Substitutions in an antibody Fv against a halobacterial PadR family regulator

The target is a PadR family DNA-binding transcriptional regulator from Halobacteria: MSEVFFNLTGFQRDLLYVIADLQQPSGQSVKDAYEISSNAEISDARLYPNLDTLVDEGLLEKGNLDRRTNFYSITERGVEALGTRRTWEDKLLQTEEDQNSIPVSNRS

The starting Fv is: VH: QVQLQQWGAGLLKPSETLSLTCAVYGGSLSNSYLSWIRQPPGKGLEWIGEIFSSGIINYNPSLKSRVTMSVDTSKNQFSLKVSSVTAADTAVYFCARQVIGEPYSIVWGKGTTVTVSS VL: QSVLTQPPSASGTPGQRVSISCSGSSSNIERTDVWWYQQLPGTAPKLLIFLNSKRPSGVPDRFSGSKSGTSASLAISGLRSEDEADYYCAARERPLSAWVFGTGTKVTVL

Co-folded model of the target and the binder:
Amino acid sequence: MSEVFFNLTGFQRDLLYVIADLQQPSGQSVKDAYEISSNAEISDARLYPNLDTLVDEGLLEKGNLDRRTNFYSITERGVEALGTRRTWEDKLLQTEEDQNSIPVSNRS
Amino acid sequence: QVQLQQWGAGLLKPSETLSLTCAVYGGSLSNSYLSWIRQPPGKGLEWIGEIFSSGIINYNPSLKSRVTMSVDTSKNQFSLKVSSVTAADTAVYFCARQVIGEPYSIVWGKGTTVTVSS
Amino acid sequence: QSVLTQPPSASGTPGQRVSISCSGSSSNIERTDVWWYQQLPGTAPKLLIFLNSKRPSGVPDRFSGSKSGTSASLAISGLRSEDEADYYCAARERPLSAWVFGTGTKVTVL
Repeated sequence: MSEVFFNLTGFQRDLLYVIADLQQPSGQSVKDAYEISSNAEISDARLYPNLDTLVDEGLLEKGNLDRRTNFYSITERGVEALGTRRTWEDKLLQTEEDQNSIPVSNRS
Repeated sequence: QVQLQQWGAGLLKPSETLSLTCAVYGGSLSNSYLSWIRQPPGKGLEWIGEIFSSGIINYNPSLKSRVTMSVDTSKNQFSLKVSSVTAADTAVYFCARQVIGEPYSIVWGKGTTVTVSS
Repeated sequence: QSVLTQPPSASGTPGQRVSISCSGSSSNIERTDVWWYQQLPGTAPKLLIFLNSKRPSGVPDRFSGSKSGTSASLAISGLRSEDEADYYCAARERPLSAWVFGTGTKVTVL
């Protein structure tokens, strides 16, 4: 489970960070936020299958309000995966924040 | 069904540390966003910070250097500390809890009035 | 440190429609979802709208929300005396992983 993040595509990793930042966004808000950050348009045909993959991996939870309204939430597994990845990145880069930080609770 | 009860010292002098506690009844702290929000007299709402149930904490950047939030799972409680208070920290302080995946589930505490003498 | 801008007040007579604007930016409203809270005098805020336009159970359908670009709007149709309250919009602020609230609008029922 600790290596699940390494097996994701770059796009799927980006989506996890966007959703963690937005908290419980609609699919449209995920799309809008990603497009602004990347300065590129993405199609629904690319977005939603990748969101579904993240749900299938247990990193996101998909909620439904009615037949046409979906929203996404990061799960505790997803938070742990992000925390594990950030700790690994900090160690490789040896930032000042890494020297003084405690890793996000990826083991609790 | 879920209810929040909050408490803490209501009168402080400048430079003291504000400490507030919020208890959750009728629900668990797990799988939740746990938040603190304040409202100065006659003014609007200001978000202070949040704890994700897995321990990730986000703080309002303008307050981050003075704010500490924590969770006590054995008591089903979460807490706020604001160090080095001034009169600008006078406000009603609210706790709030929302279940992850249920955006409509947010419940607010009734608020605790905190006054910092000038 | 962003803030969402709302008119300080709005008013109407019973039965009228009142609209409250909420102006933000590309760092919040444009790429996030908007939430609305009602705060009756002396009480904690209560969730009125989430995900731009959705109502929790128990919120009357005379409350409606919408979003376009960097702005959002709350509308109260069929205004009632019990709607006299302060109303706040809220959204996530990127990239800071923070909530920002609107400046608040006091609705008065004449």

In the starting complex, the site centres on target residues Asp21 to Ser26, where a helix runs into a loop carrying Gln23 and Gln24. VL also covers a helical face from Ser29 to Ser37 and a strand patch made of Leu65, Asp66, Thr69 and Phe71, while VH reaches Glu76 and Val79 on another helix. Binder residues are marked VH or VL and numbered sequentially along each chain. All structures and binding effects described here come from computational prediction, and none from a laboratory measurement.

Each step is compared with the baseline, meaning the best design up to that point.

1. VL K54Y improves predicted binding by a wide margin and becomes the baseline. In CDR-L2, the lysine lies against target Leu65 and Thr69, with a salt bridge to Asp66 and a hydrogen bond to Thr69. Tyrosine rests on Leu65 and Asp66 and hydrogen bonds to the aspartate. A ring with a polar tip probably suits this partly hydrophobic patch better than a flexible, charged chain does.

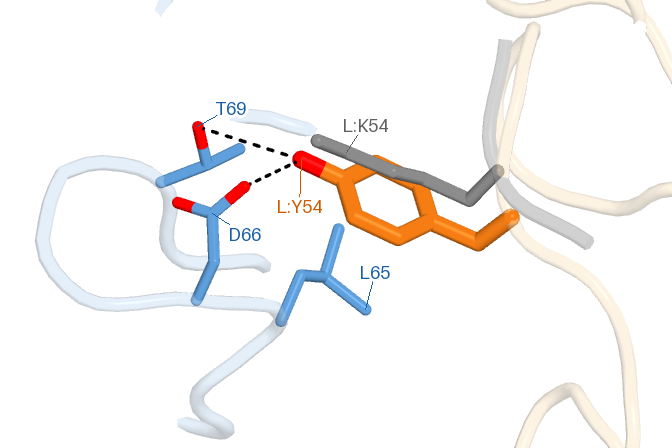
VL K54Y beside target Leu65, Asp66 and Thr69, with the old side chain in gray, the new one in orange and target residues in blue. Here and below, any dashes link polar atoms that lie close in one sampled model; the text goes by what most predictions agree on, which may be fewer bonds.

2. VL R92S sends computed binding sharply down and is dropped. This CDR-L3 arginine hydrogen bonds to the backbone of target Asp21 and lies along Leu22 and Gln23. Serine is presumably too short to do the same, though the variant yields no reliable structure to check.

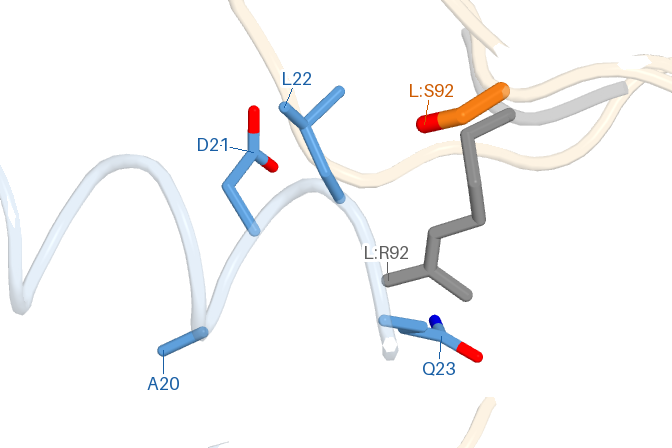
VL R92S with target Ala20, Asp21, Leu22 and Gln23.

3. VH F52Y/VL S97K comes out behind in the prediction, so the baseline stands. Tyrosine keeps the phenylalanine's contact with target Val79. VL Ser97 hydrogen bonds to target Asp21 through both backbone and side chain, whereas lysine only grazes it despite the complementary charge. VL Arg94 also loses its bond to target Ser37. The lysine looks the likelier cause, but neither substitution is tested alone.

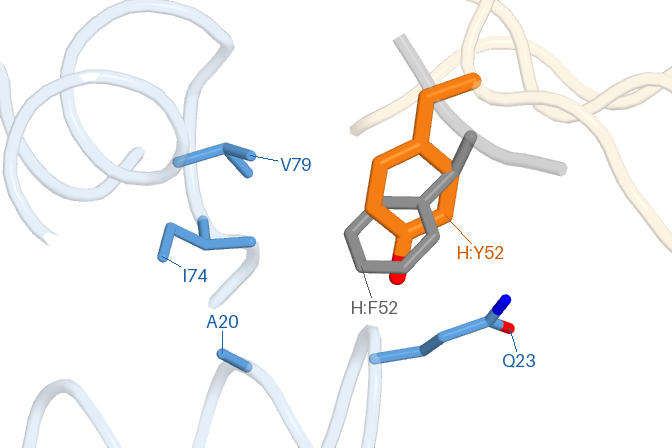
VH F52Y with target Ala20, Gln23, Ile74 and Val79.

4. VH Q98Y/VL R92N is expected to hurt badly and is not kept. It replaces two hydrogen bonding residues: VH Gln98, which pairs with target Gln24, and VL Arg92, which reaches the target Asp21 backbone. The new side chains cannot be placed with confidence. Step 2 suggests that losing the arginine could be enough, leaving the tyrosine's effect unknown.

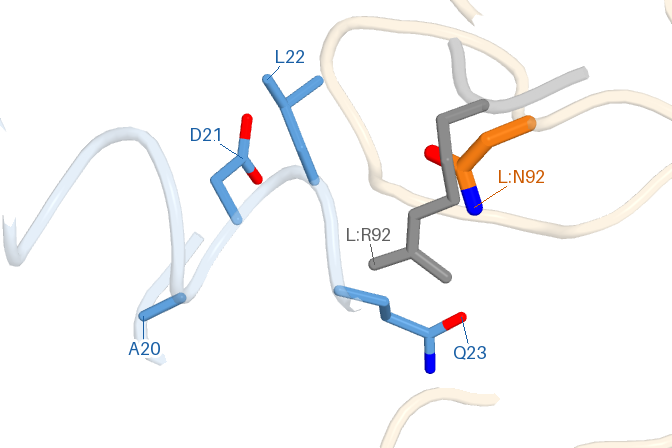
VL R92N beside target residues Ala20 to Gln23.

5. With VH Y33V, predicted binding is greatly reduced, and the tyrosine stays. Its ring, in CDR-H1, sits against target Gln23 and Gln24. A short, branched valine probably cannot cover that loop, although the modelled complex is too uncertain to show it.

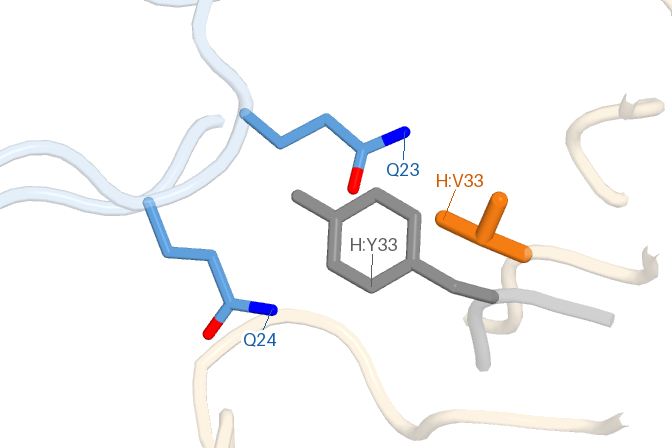
VH Y33V with target Gln23 and Gln24.

6. VH F52R/VL L51I is predicted to stabilize the complex, and both substitutions are carried forward. Where the CDR-H2 phenylalanine meets only target Val79, arginine adds a salt bridge to Glu76, contact with Ile74 and a hydrogen bond to the Ile74 backbone. VH Ser54 gains a bond to Glu76 too. VL Ile51 covers target Leu65 and Phe71 as leucine does. Elsewhere, VH Tyr33 and VL Trp99 lose packing against target Gln24 and Gln23, respectively. The new polar network plausibly drives the gain, but the pair cannot be separated.

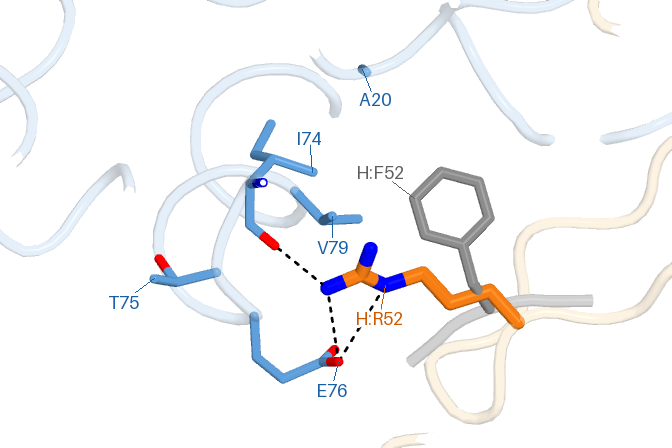
VH F52R among target Ala20, Ile74, Thr75, Glu76 and Val79.

7. VH Q98S/I100V leaves predicted binding essentially unchanged and is not adopted. Serine gives up the hydrogen bond to target Gln24, while valine, like isoleucine, only skims the target. The two packing contacts lost in step 6 return. Either they compensate or the VH Gln98 bond contributes little.

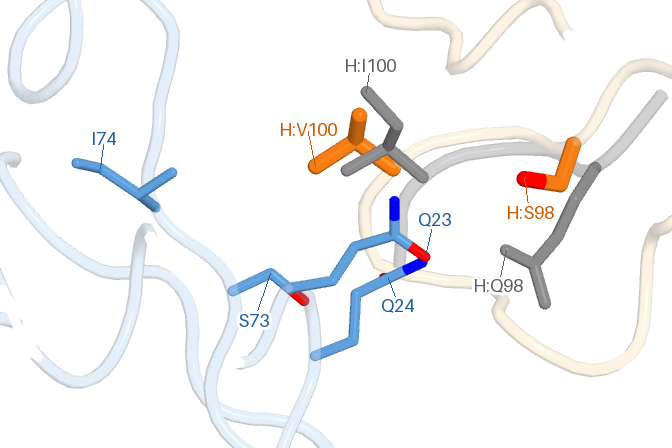
VH Q98S/I100V with target Gln23, Gln24, Ser73 and Ile74.

8. VL Y54L falls far behind in the prediction and is discarded. In the current baseline, the tyrosine touches target Leu65 and hydrogen bonds to both Asp66 and Thr69. Leucine contacts Leu65, Thr69 and Phe71 but makes neither bond, and VL Ile51 loses its contact with Leu65. A new backbone bond from VH Glu102 to target Gln24 does not make up for this. Together with step 1, the result suggests that this position benefits from both ring and hydroxyl.

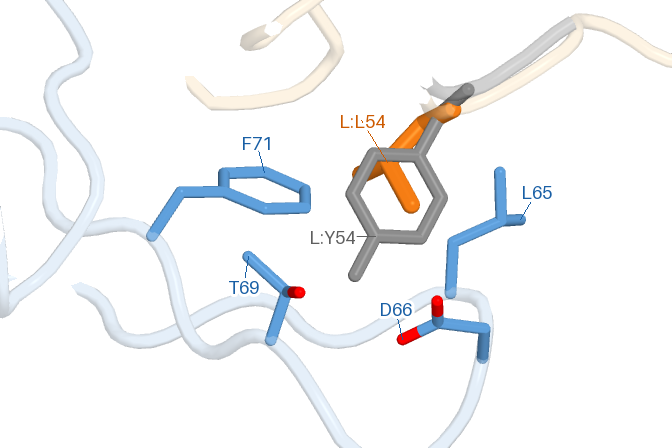
VL Y54L against target Leu65, Asp66, Thr69 and Phe71.

9. VL I51R is predicted to destabilize the complex severely, so isoleucine remains. It sits on target Leu65 and Phe71, a hydrophobic surface where burying a long, charged side chain would probably be costly. No dependable pose emerges for the arginine, so this reading rests on the old contacts.

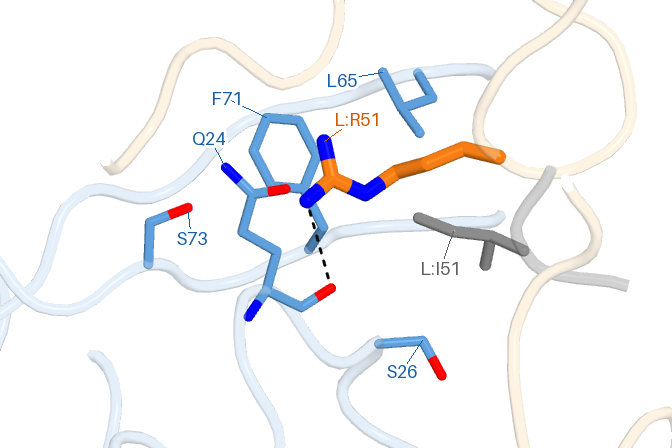
VL I51R with target Gln24, Ser26, Leu65, Phe71 and Ser73.

10. With VL P95G, computed binding goes up, giving a new baseline. Proline hardly reaches the target, whereas glycine makes a backbone hydrogen bond to target Asp21. Glycine has the amide hydrogen that proline lacks and more freedom to turn, either of which could help CDR-L3 settle. Nearby, VL Trp99 gains a hydrogen bond and packing with target Gln23, while VL Arg94 trades its contacts with target Leu22 and Ser37 for one with Ile36.

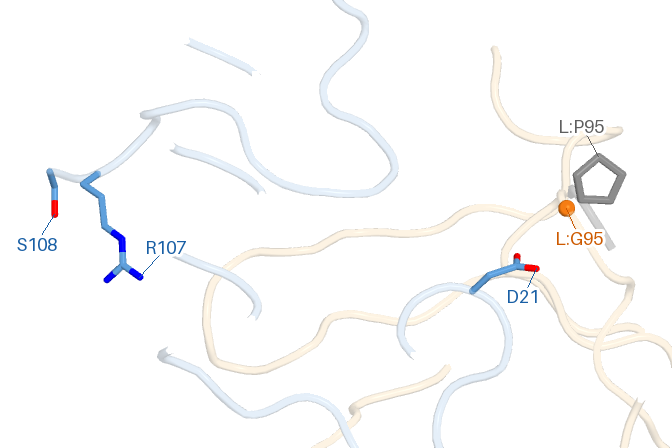
VL P95G with target Asp21, Arg107 and Ser108.

11. VH P103E reduces predicted binding and is left out. This CDR-H3 proline rests on target Phe71, while glutamate lies against Gln24 instead. VH Gly101 loses its backbone bond to Gln24, and VH Arg52 no longer packs against target Ile74. Proline may both supply a nonpolar face and hold the loop in shape.

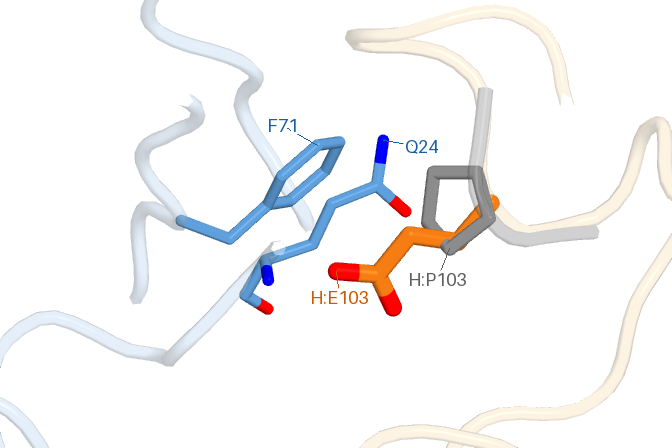
VH P103E with target Gln24 and Phe71.

12. VH I56R makes little difference to computed binding, and the baseline holds. The CDR-H2 isoleucine touches target Val79, along with Ile102 and Pro103 in the target's tail. Arginine merely brushes Ala20 and Val79, and VH Arg52 again loses its packing with target Ile74. These contacts appear to count for little.

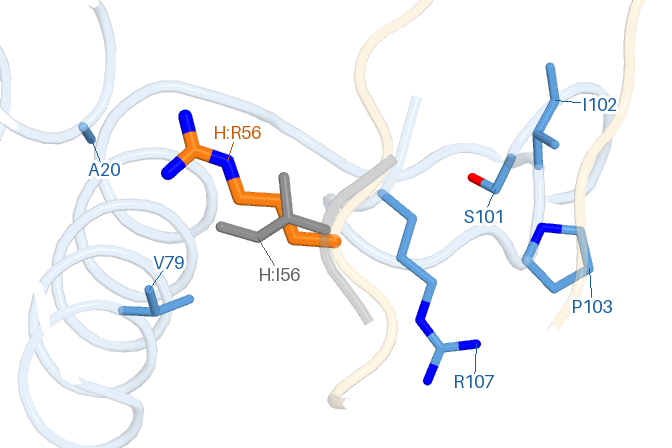
VH I56R near target Ala20, Val79, Ile102 and Pro103.

13. VL R31S/T32S comes out ahead in the prediction and joins the baseline. In CDR-L1, Arg31 lies across target Asp32 and Ile36, while its replacement touches Ala33. VL Ser32 keeps the backbone bond to target Ser29 but drops the threonine's contact with Leu22, and VL Glu30 gains contact with target Ile36. Smaller residues may let the loop fit the helix more comfortably, though the contacts give no clear explanation and neither serine is tested alone.

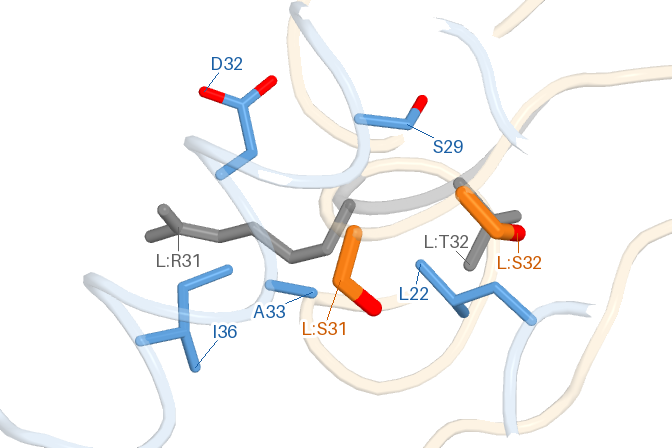
VL R31S/T32S with target Leu22, Ser29, Asp32, Ala33 and Ile36.

14. VH Y33R is expected to hurt and is not retained. Both side chains contact target Gln23. VH Arg52 loses its packing with target Ile74, but that also happens without penalty in step 12, so the contacts do not explain the drop. With valine also behind, the site may prefer a broad aromatic face.

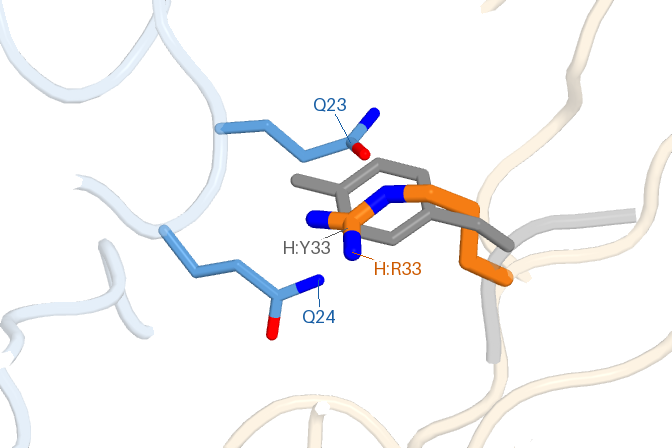
VH Y33R beside target Gln23 and Gln24.

15. After VH S54G, predicted binding is about the same, so serine stays. Target Glu76 loses both the serine's hydrogen bond and its salt bridge with VH Arg52, and VL Trp99 loses its bond to target Gln23. In exchange, VH Tyr33 meets target Gln24 and VL Asp33 adds a backbone bond to target Ser29. These gains may offset the losses, or the Glu76 contacts may matter less than step 6 suggests.

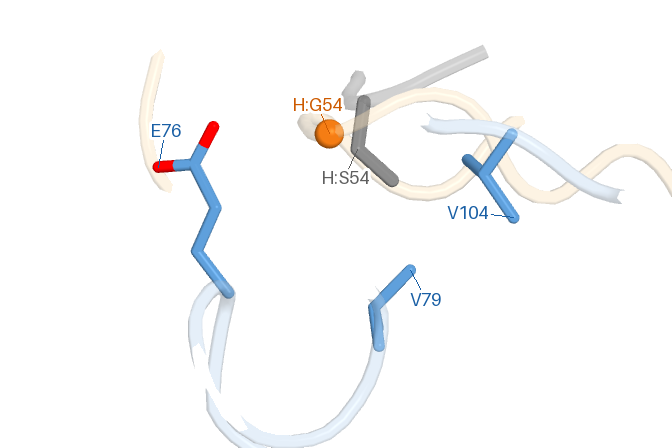
VH S54G with target Glu76, Val79 and Val104.

16. VL R94Y/W99D finishes roughly level in the prediction and is not carried forward. Tyrosine keeps the arginine's contact with target Ala33 and its bond to Ser37, leaves Ile36, and spreads onto Val18, Asp21 and Leu22. Aspartate makes no lasting contact, forfeiting the tryptophan's packing and hydrogen bond with target Gln23. A gain may be cancelling a loss, but only single substitutions could tell.

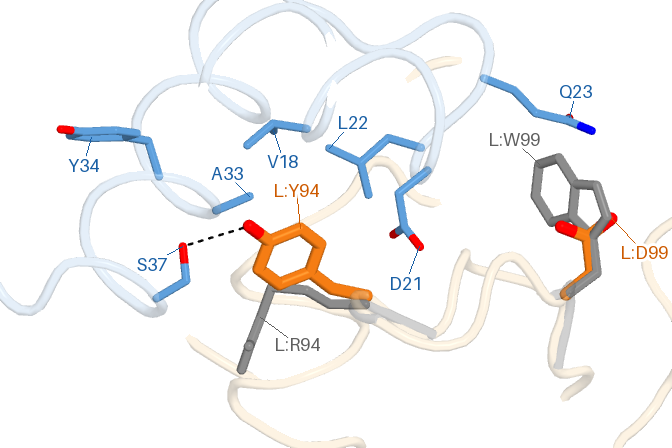
VL R94Y/W99D with target Val18, Asp21, Leu22, Gln23, Ala33 and Ser37.

The best design overall is the baseline from step 13, with predicted binding far better than the start. It carries VH F52R and VL R31S/T32S/L51I/K54Y/P95G: VH: QVQLQQWGAGLLKPSETLSLTCAVYGGSLSNSYLSWIRQPPGKGLEWIGEIRSSGIINYNPSLKSRVTMSVDTSKNQFSLKVSSVTAADTAVYFCARQVIGEPYSIVWGKGTTVTVSS VL: QSVLTQPPSASGTPGQRVSISCSGSSSNIESSDVWWYQQLPGTAPKLLIFINSYRPSGVPDRFSGSKSGTSASLAISGLRSEDEADYYCAARERGLSAWVFGTGTKVTVL

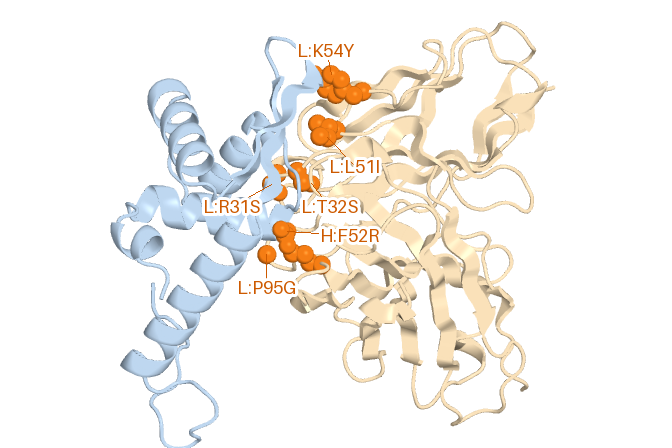
The whole final complex, with the target in pale blue, the binder in pale orange and side chains that differ from the start as orange spheres.

On the target's strand patch, the predictions favor tyrosine at VL 54, covering Leu65 while hydrogen bonding to Asp66 and Thr69. Beside it they favor an aliphatic residue at VL 51 and proline at VH 103, both against target Phe71. Around target Asp21 to Gln24, they favor arginine at VL 92, tyrosine at VH 33, and glycine and serine at VL 95 and 97 to bond with Asp21. Arginine at VH 52 and serines at VL 31 and 32 also look favorable, although the evidence for these, as for VL Ser97, comes from paired substitutions.

The predictions argue against shortening VL Arg92, replacing either key tyrosine with an aliphatic or basic residue, and putting charge at the positions facing target Phe71. VH 54 and 56 tolerate the substitutions tried, as do the pairs VH 98/100 and VL 94/99, so these appear to offer the most room for variation.